The target is a bacterial HD domain-containing protein.

Target sequence: MHDWAAITAAVLDGYVLPARGTHGVVHWARVLENGLRIAEANGADREIVTLFALFHDSRRVNENRDDGHGLRGGELARSLRGELVHLGDDRFELLFEACRFHTDGGVTGDRTLLACWDADRLDLGRVGVTPDPRRLGTKAVRNLLGWAHIRAVEGHEPTEVLATWGIE

Starting minibinder sequence: GLSTEEKIQLLEKYGVLSELNGIEELRDGGRAQTKIVEKLEAQGISEEERQKVIYAAWDLIWEIISFFL

The predicted pose of the binder on its target:
Amino acid sequence: MHDWAAITAAVLDGYVLPARGTHGVVHWARVLENGLRIAEANGADREIVTLFALFHDSRRVNENRDDGHGLRGGELARSLRGELVHLGDDRFELLFEACRFHTDGGVTGDRTLLACWDADRLDLGRVGVTPDPRRLGTKAVRNLLGWAHIRAVEGHEPTEVLATWGIE
Amino acid sequence: GLSTEEKIQLLEKYGVLSELNGIEELRDGGRAQTKIVEKLEAQGISEEERQKVIYAAWDLIWEIISFFL
Repeated sequence: MHDWAAITAAVLDGYVLPARGTHGVVHWARVLENGLRIAEANGADREIVTLFALFHDSRRVNENRDDGHGLRGGELARSLRGELVHLGDDRFELLFEACRFHTDGGVTGDRTLLACWDADRLDLGRVGVTPDPRRLGTKAVRNLLGWAHIRAVEGHEPTEVLATWGIE
Repeated sequence: GLSTEEKIQLLEKYGVLSELNGIEELRDGGRAQTKIVEKLEAQGISEEERQKVIYAAWDLIWEIISFFL
């Protein structure tokens, strides 16, 4: 069983950007809510979707071009294996792949990878972009795109998720 | 599909390339998308050609904003 508040604290302990900035905790929380709705429809691994939301941008060093940040996020998750991150090898490699390739991953393949990447891409409204359906890989997004986009544009804060993560 | 250079040339042809300027810095990508559609609608080009230009623009915007993921 994952201790989400402890994981979030570990992520934030070395996070160098504003915690509530463009790629911070509110974005992570919306990614989780997007991803869980996709997982409900397509059977994606909900624990991996949750860990992805917390780790994928966890080691960004700027809010713009940041080559390799997905790899650094996956490496943080690896460093916490056994202490805070509890996945078997195959599931961990899937989480690592989700984080590492989230900026340029495709639209076909593993349902959990696609759920993670779609969940993130659905939040592009936060940087003023309407997601292109051709860059979304799950069927579930057809019913979610409008809902997720409005939330991204308006800066919706998922208060229940943030509370679970120990964030006021 | 079109190469990146061909997409740029297509946007230049229809006078909409400049709408991509500074979108990552100003967080104006959605406004850029809307303005591109509006300008193309005003030009009286076929629906087929308009859609081709719109998709080229969306591809170029993706190349810019994918680093924000």

All structures here are computer models, and the effects on binding are predicted from them rather than measured.

## Step 1: W62D

Does W62D, in the binder's fourth helix, diminish predicted binding?

Result: No, it is about the same. Trp62 lies against the target's Arg121 and Arg135. Aspartate forms a salt bridge with Arg135 but sits near the target's negatively charged Asp132. The binder shifts, and its Asp59 loses a salt bridge to Arg135, so gains and losses may cancel. Trp62 stays.

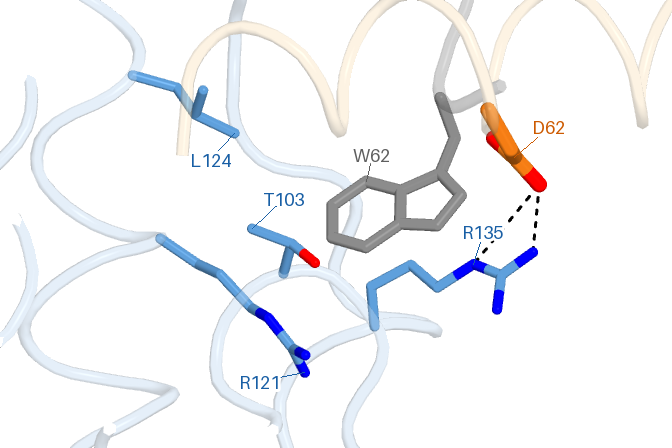
W62D, with the old side chain in gray, the new one in orange, and target residues including Arg121 and Arg135 in blue. Dashes in these pictures mark polar contacts in a single prediction; the text counts only contacts that most of the models share.

## Step 2: L69Y

Up, down or flat: how does L69Y, at the tip of the binder's tail, affect modelled binding?

Result: Flat. Leu69 touches the target's Thr103, Asp120, Arg121 and Leu124, and its backbone hydrogen-bonds to His102. Tyrosine gives up that bond and the Asp120 contact but covers much the same surface, which may be enough. Leu69 remains.

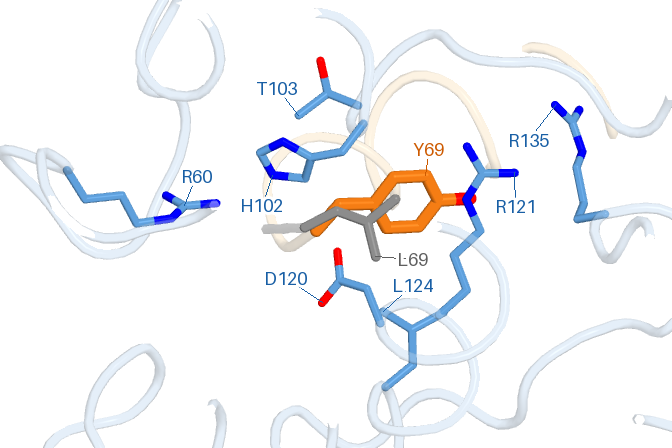
L69Y among target residues His102, Thr103, Arg121 and Leu124.

## Step 3: G30H

Would G30H, in the binder's third helix, improve the working design's predicted binding?

Result: No, it is a lateral change. Histidine keeps glycine's backbone hydrogen bond to the target's Gly128 and adds a hydrogen bond to Thr130. The extra bond brings no evident benefit, and Gly30 stays.

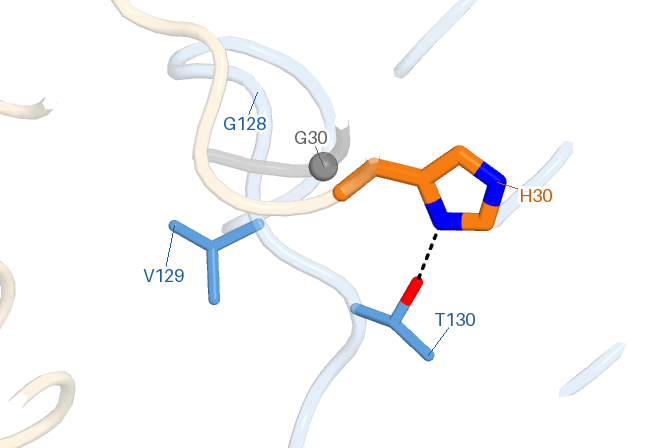
G30H beside target residues Gly128, Val129 and Thr130.

## Step 4: L69Q

Is computed binding diminished by L69Q in the binder's tail?

Result: Yes, diminished. The variant cannot be placed reliably on the target, so its contacts are unknown. A polar amide may be a poor substitute for leucine against the target's nonpolar Leu124. The replacement is dropped.

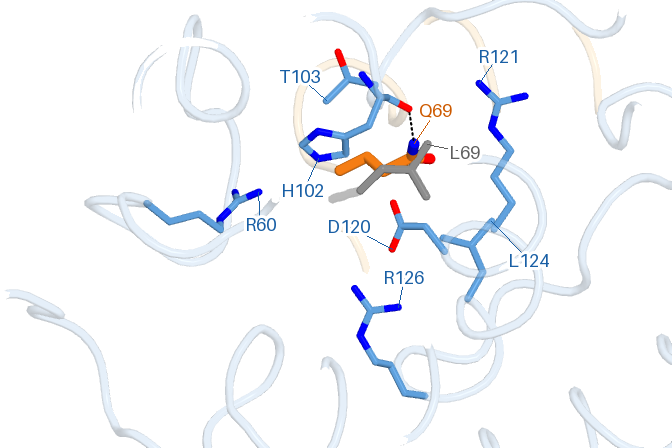
L69Q with target residues Thr103, Arg121 and Leu124.

## Step 5: F68V

Does predicted binding go up, go down or stay flat with F68V in the binder's tail?

Result: Flat. Phe68 rests against the target's Glu63, Asn64 and Val127, while its backbone bonds to His23, Arg60 and Arg126. The smaller valine keeps only the bonds to His23 and Arg126, suggesting that the ring is dispensable. The working design is unchanged.

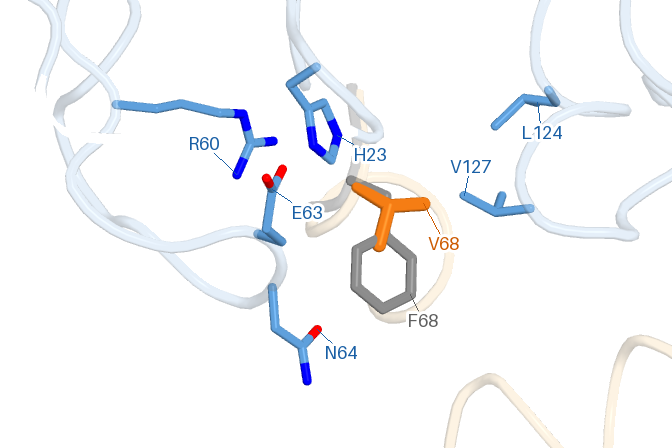
F68V near target residues His23, Glu63, Asn64 and Val127.

## Step 6: L69K

Would ending the binder with the L69K replacement improve expected binding?

Result: No, it is a large setback. No dependable model of the complex emerges. Lysine would bring a positive charge to where leucine meets the target's Leu124 and Arg121, plausibly suiting neither the nonpolar neighbour nor the positive one. Leu69 stays.

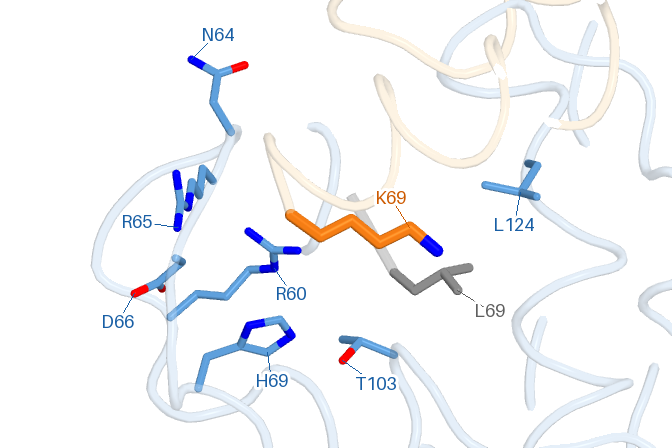
L69K laid onto the earlier design's pose, with target residues Arg60, Thr103 and Leu124.

## Step 7: W62F

Is modelled binding weakened by W62F in the binder's fourth helix?

Result: No, it holds about level. The smaller ring keeps tryptophan's contact with the target's Arg135 and loses the one with Arg121. As with aspartate, reaching Arg121 from this position appears optional. Trp62 is retained.

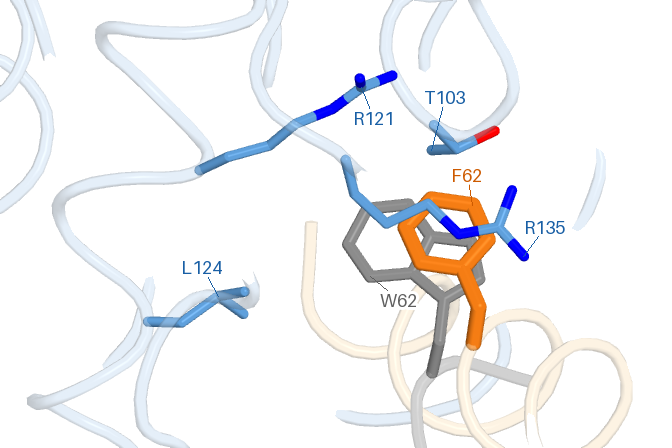
W62F beside target residues Arg121 and Arg135.

## Step 8: I65V

Up, down or flat: what does I65V, in the binder's fourth helix, do to predicted binding?

Result: Down. Ile65 sits against a nonpolar patch formed by the target's Leu124 and Val129. Valine is one carbon smaller and may fill the space less well, though the variant's placement is too uncertain to confirm this. Ile65 stays.

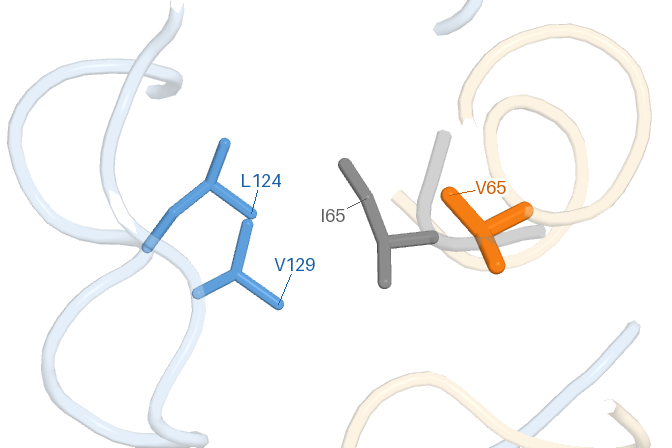
I65V with target residues Leu124 and Val129.

## Step 9: L69I

Would swapping the working design for its L69I variant improve computed binding?

Result: No, it is a sideways move. Of leucine's packing partners on the target, isoleucine keeps only Leu124, but its backbone bonds to Arg60 and His69 as well as His102. The binder's Phe67 and Phe68 lose backbone bonds, perhaps offsetting the gain. Leu69 remains.

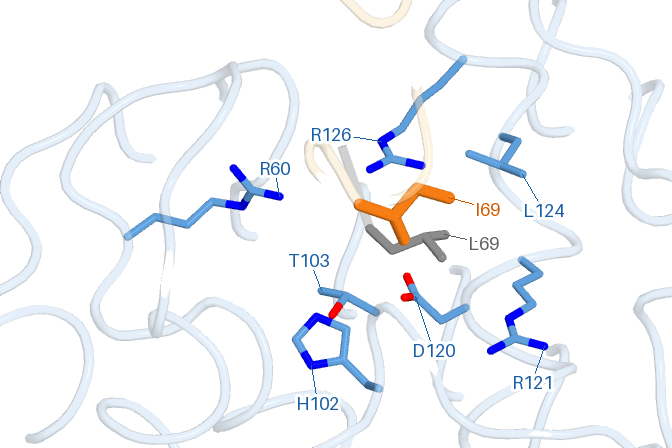
L69I among target residues Arg60, His102 and Leu124.

## Step 10: S66K

Does S66K, at the end of the binder's fourth helix, diminish predicted binding?

Result: No, it is greatly enhanced. Ser66 only grazes the target's Thr103, whereas the long, positive lysine reaches Asp104 and forms a salt bridge. That pairing is a likely contributor, though the binder's Leu26 also gains contacts with the target's Thr22, Asn64 and Val127. S66K enters the working design.

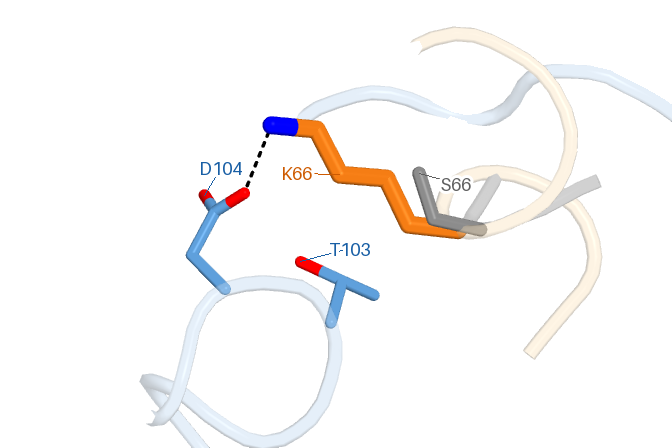
S66K beside target residues Thr103 and Asp104.

## Step 11: E25T

Is modelled binding up, down or flat with E25T, in the loop before the binder's third helix?

Result: Flat. Glu25 hardly meets the target's Asn64, while threonine settles against it. However, the binder's Leu26 loses its backbone bond to Asn64, and the salt bridge from Lys66 to the target's Asp104 becomes a simple contact. These changes may balance, and Glu25 stays.

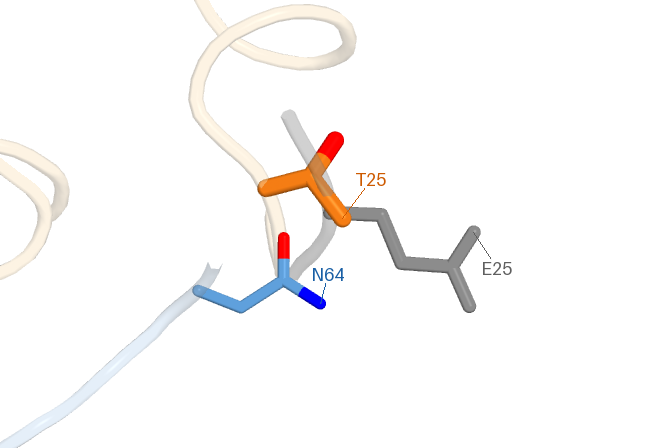
E25T next to the target's Asn64.

## Step 12: F68M

Would F68M in the tail improve the working design's predicted binding?

Result: Yes, it is an improvement. Like phenylalanine, methionine touches the target's Asn64 and bonds through its backbone to His23, but the bond to Arg126 is lost. The contacts do not explain the gain; a flexible side chain may simply fit more easily. F68M is carried forward.

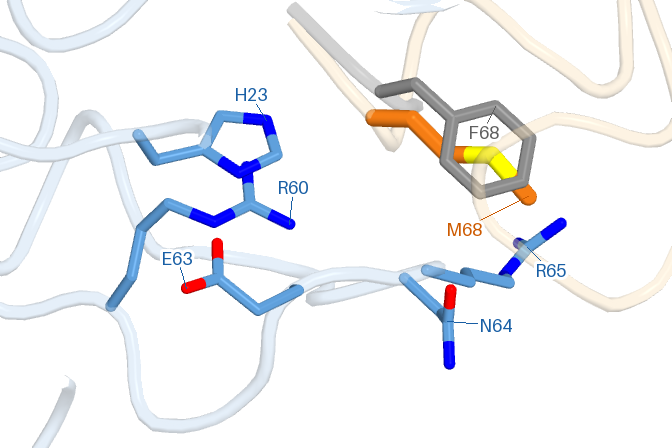
F68M with target residues His23, Arg60 and Asn64.

## Step 13: Y55V

Is computed binding diminished by Y55V in the binder's fourth helix?

Result: Yes, diminished. Tyr55 lies against the target's Arg134 and makes a backbone hydrogen bond to it, while valine scarcely reaches it. An aromatic ring offers arginine a broad surface, and contacts gained elsewhere apparently fail to make up for the loss. Tyr55 stays.

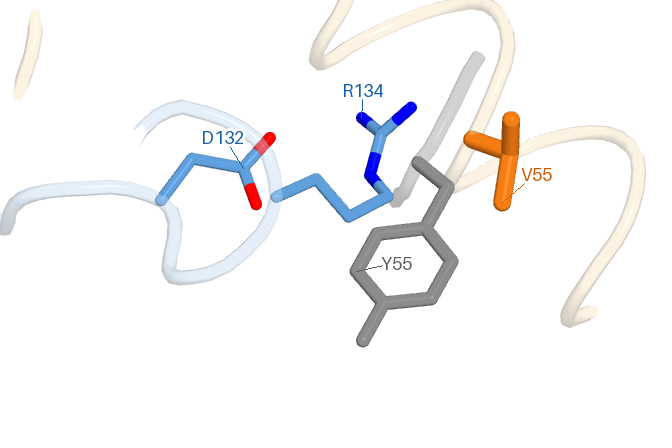
Y55V near target residues Asp132 and Arg134.

## Step 14: E25T with Met68

Up, down or flat: how does E25T affect predicted binding now that the binder carries Met68?

Result: Up. Threonine again makes the contact with the target's Asn64 that glutamate barely manages. The binder's Leu26 loses contacts as before, but this time its Gln33 and Trp58 gain packing against the target's Thr130, which may tip the balance. Since Met68 also touches Asn64, the two replacements may influence each other. E25T joins the working design.

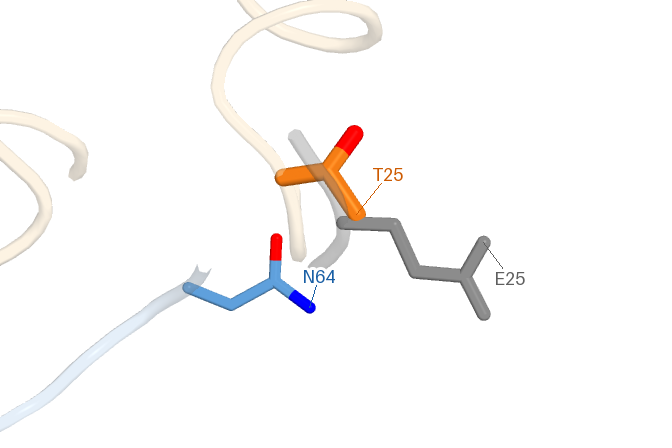
E25T beside the target's Asn64.

## Step 15: L69V

Would shortening the binder's last side chain with L69V improve modelled binding?

Result: No, it is a lateral change. Valine loses leucine's contact with the target's Thr103, keeps Leu124 and adds backbone bonds to His69 and His102. A smaller nonpolar residue seems adequate, but Leu69 remains.

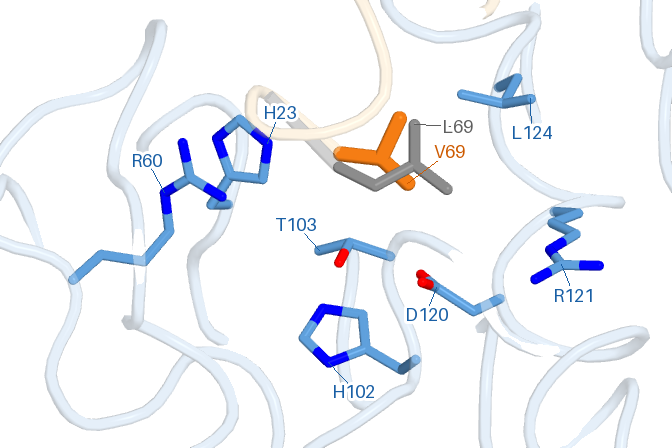
L69V among target residues His102, Thr103 and Leu124.

## Step 16: G30H revisited

Does G30H diminish predicted binding in the present working design?

Result: Yes, greatly. Gly30 now only brushes the target's Gly128 and Val129. Histidine presses against Gly128 and bonds to its backbone, but the binder's Gln33 loses both its hydrogen bond and its packing with the target's Thr130. Bulk that was tolerated in step 3 may now push these surfaces apart. Gly30 stays.

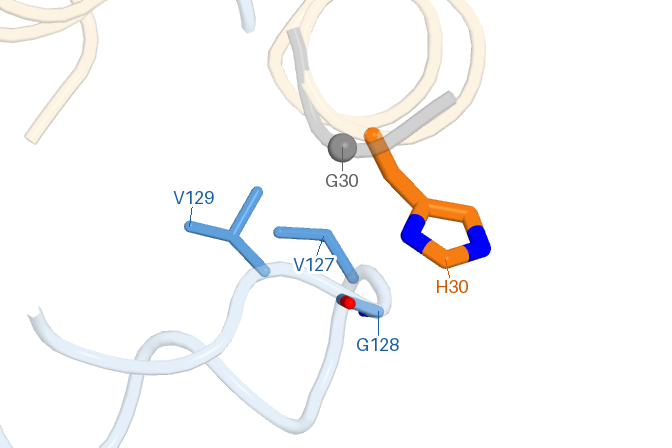
G30H with target residues Val127, Gly128 and Val129.

## Step 17: L69Y revisited

Is expected binding up, down or flat when this working design takes L69Y?

Result: Down. Tyrosine keeps leucine's contacts and adds the target's Arg121, which the binder's Trp62 stops touching. Trp62 also loses that contact in step 2 without penalty, so the contacts leave the decline unexplained. Leu69 is kept.

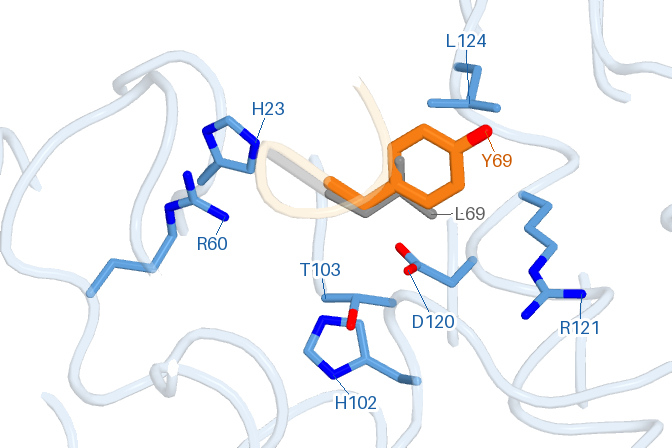
L69Y near target residues Thr103, Arg121 and Leu124.

## Step 18: L69I revisited

Would L69I improve the current working design's computed binding?

Result: No, it is much the same. Like valine, isoleucine gives up the target's Thr103, holds on to Leu124 and adds backbone bonds to His69 and His102. The exchange appears even, and Leu69 stays.

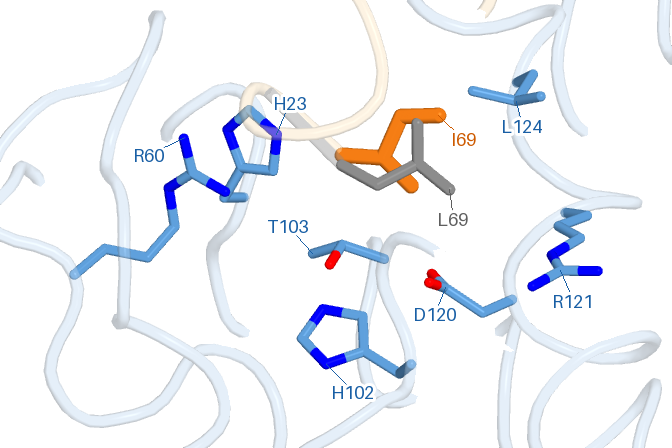
L69I beside target residues His102, Thr103 and Leu124.

## Step 19: T25K

Is predicted binding diminished by T25K, in the loop before the binder's third helix?

Result: Yes, diminished. Lysine touches the target's Asn64 as threonine does, and the binder's Leu26 regains contacts. Yet the binder's Gln33 and Trp58 lose their packing against the target's Thr130, and its Met68 loses a backbone bond to the target's Arg60. These indirect losses may explain the drop. Thr25 stays.

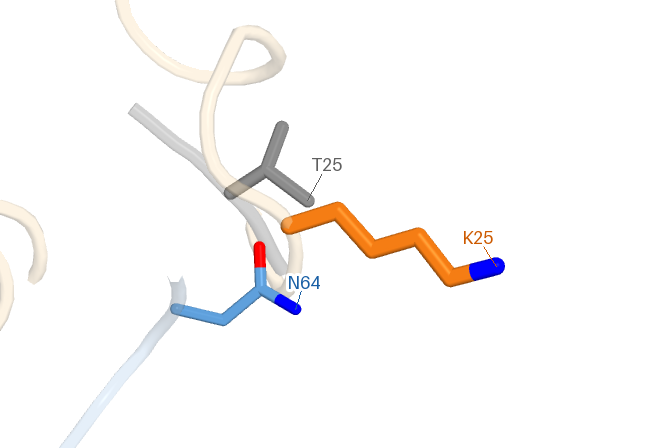
T25K next to the target's Asn64.

## Which design ranks highest?

The working design from step 14, carrying E25T, S66K and F68M, is predicted to bind far better than the start, and its interface is modelled with confidence.

Final sequence: GLSTEEKIQLLEKYGVLSELNGIETLRDGGRAQTKIVEKLEAQGISEEERQKVIYAAWDLIWEIIKFML

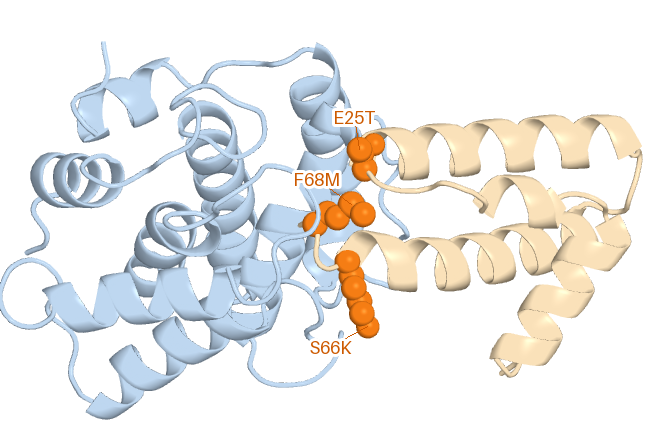
The final complex, with the target in pale blue, the binder in pale orange, and the E25T, S66K and F68M side chains as orange spheres.

## What does this target want from a binder?

Along the binder's fourth helix, the predictions favor Tyr55 against the target's Arg134, nonpolar Ile65 against its Val129, and positive Lys66 near its Asp104, although the final model shows that last pair touching without a salt bridge. Valine at 55 or 65 is disfavored, while position 62 tolerates both phenylalanine and aspartate in the starting design. The binder's Asp59 pairs with the target's Arg134 and Arg135, but no replacement tests it.

In the tail, which bonds to the target through its backbone, the predictions favor flexible methionine at 68 and leucine, isoleucine or valine at 69, facing the target's Leu124. Glutamine and especially lysine are best avoided at 69, and tyrosine is neutral at best.

Around the third helix, they favor compact threonine at 25 and glycine at 30, a combination that leaves the binder's Gln33 packed against the target's Thr130. Lysine at 25 and histidine at 30 are disfavored in the final design. Because E25T, G30H and L69Y each fare differently as the binder changes, a neutral replacement is worth reassessing in a new working design.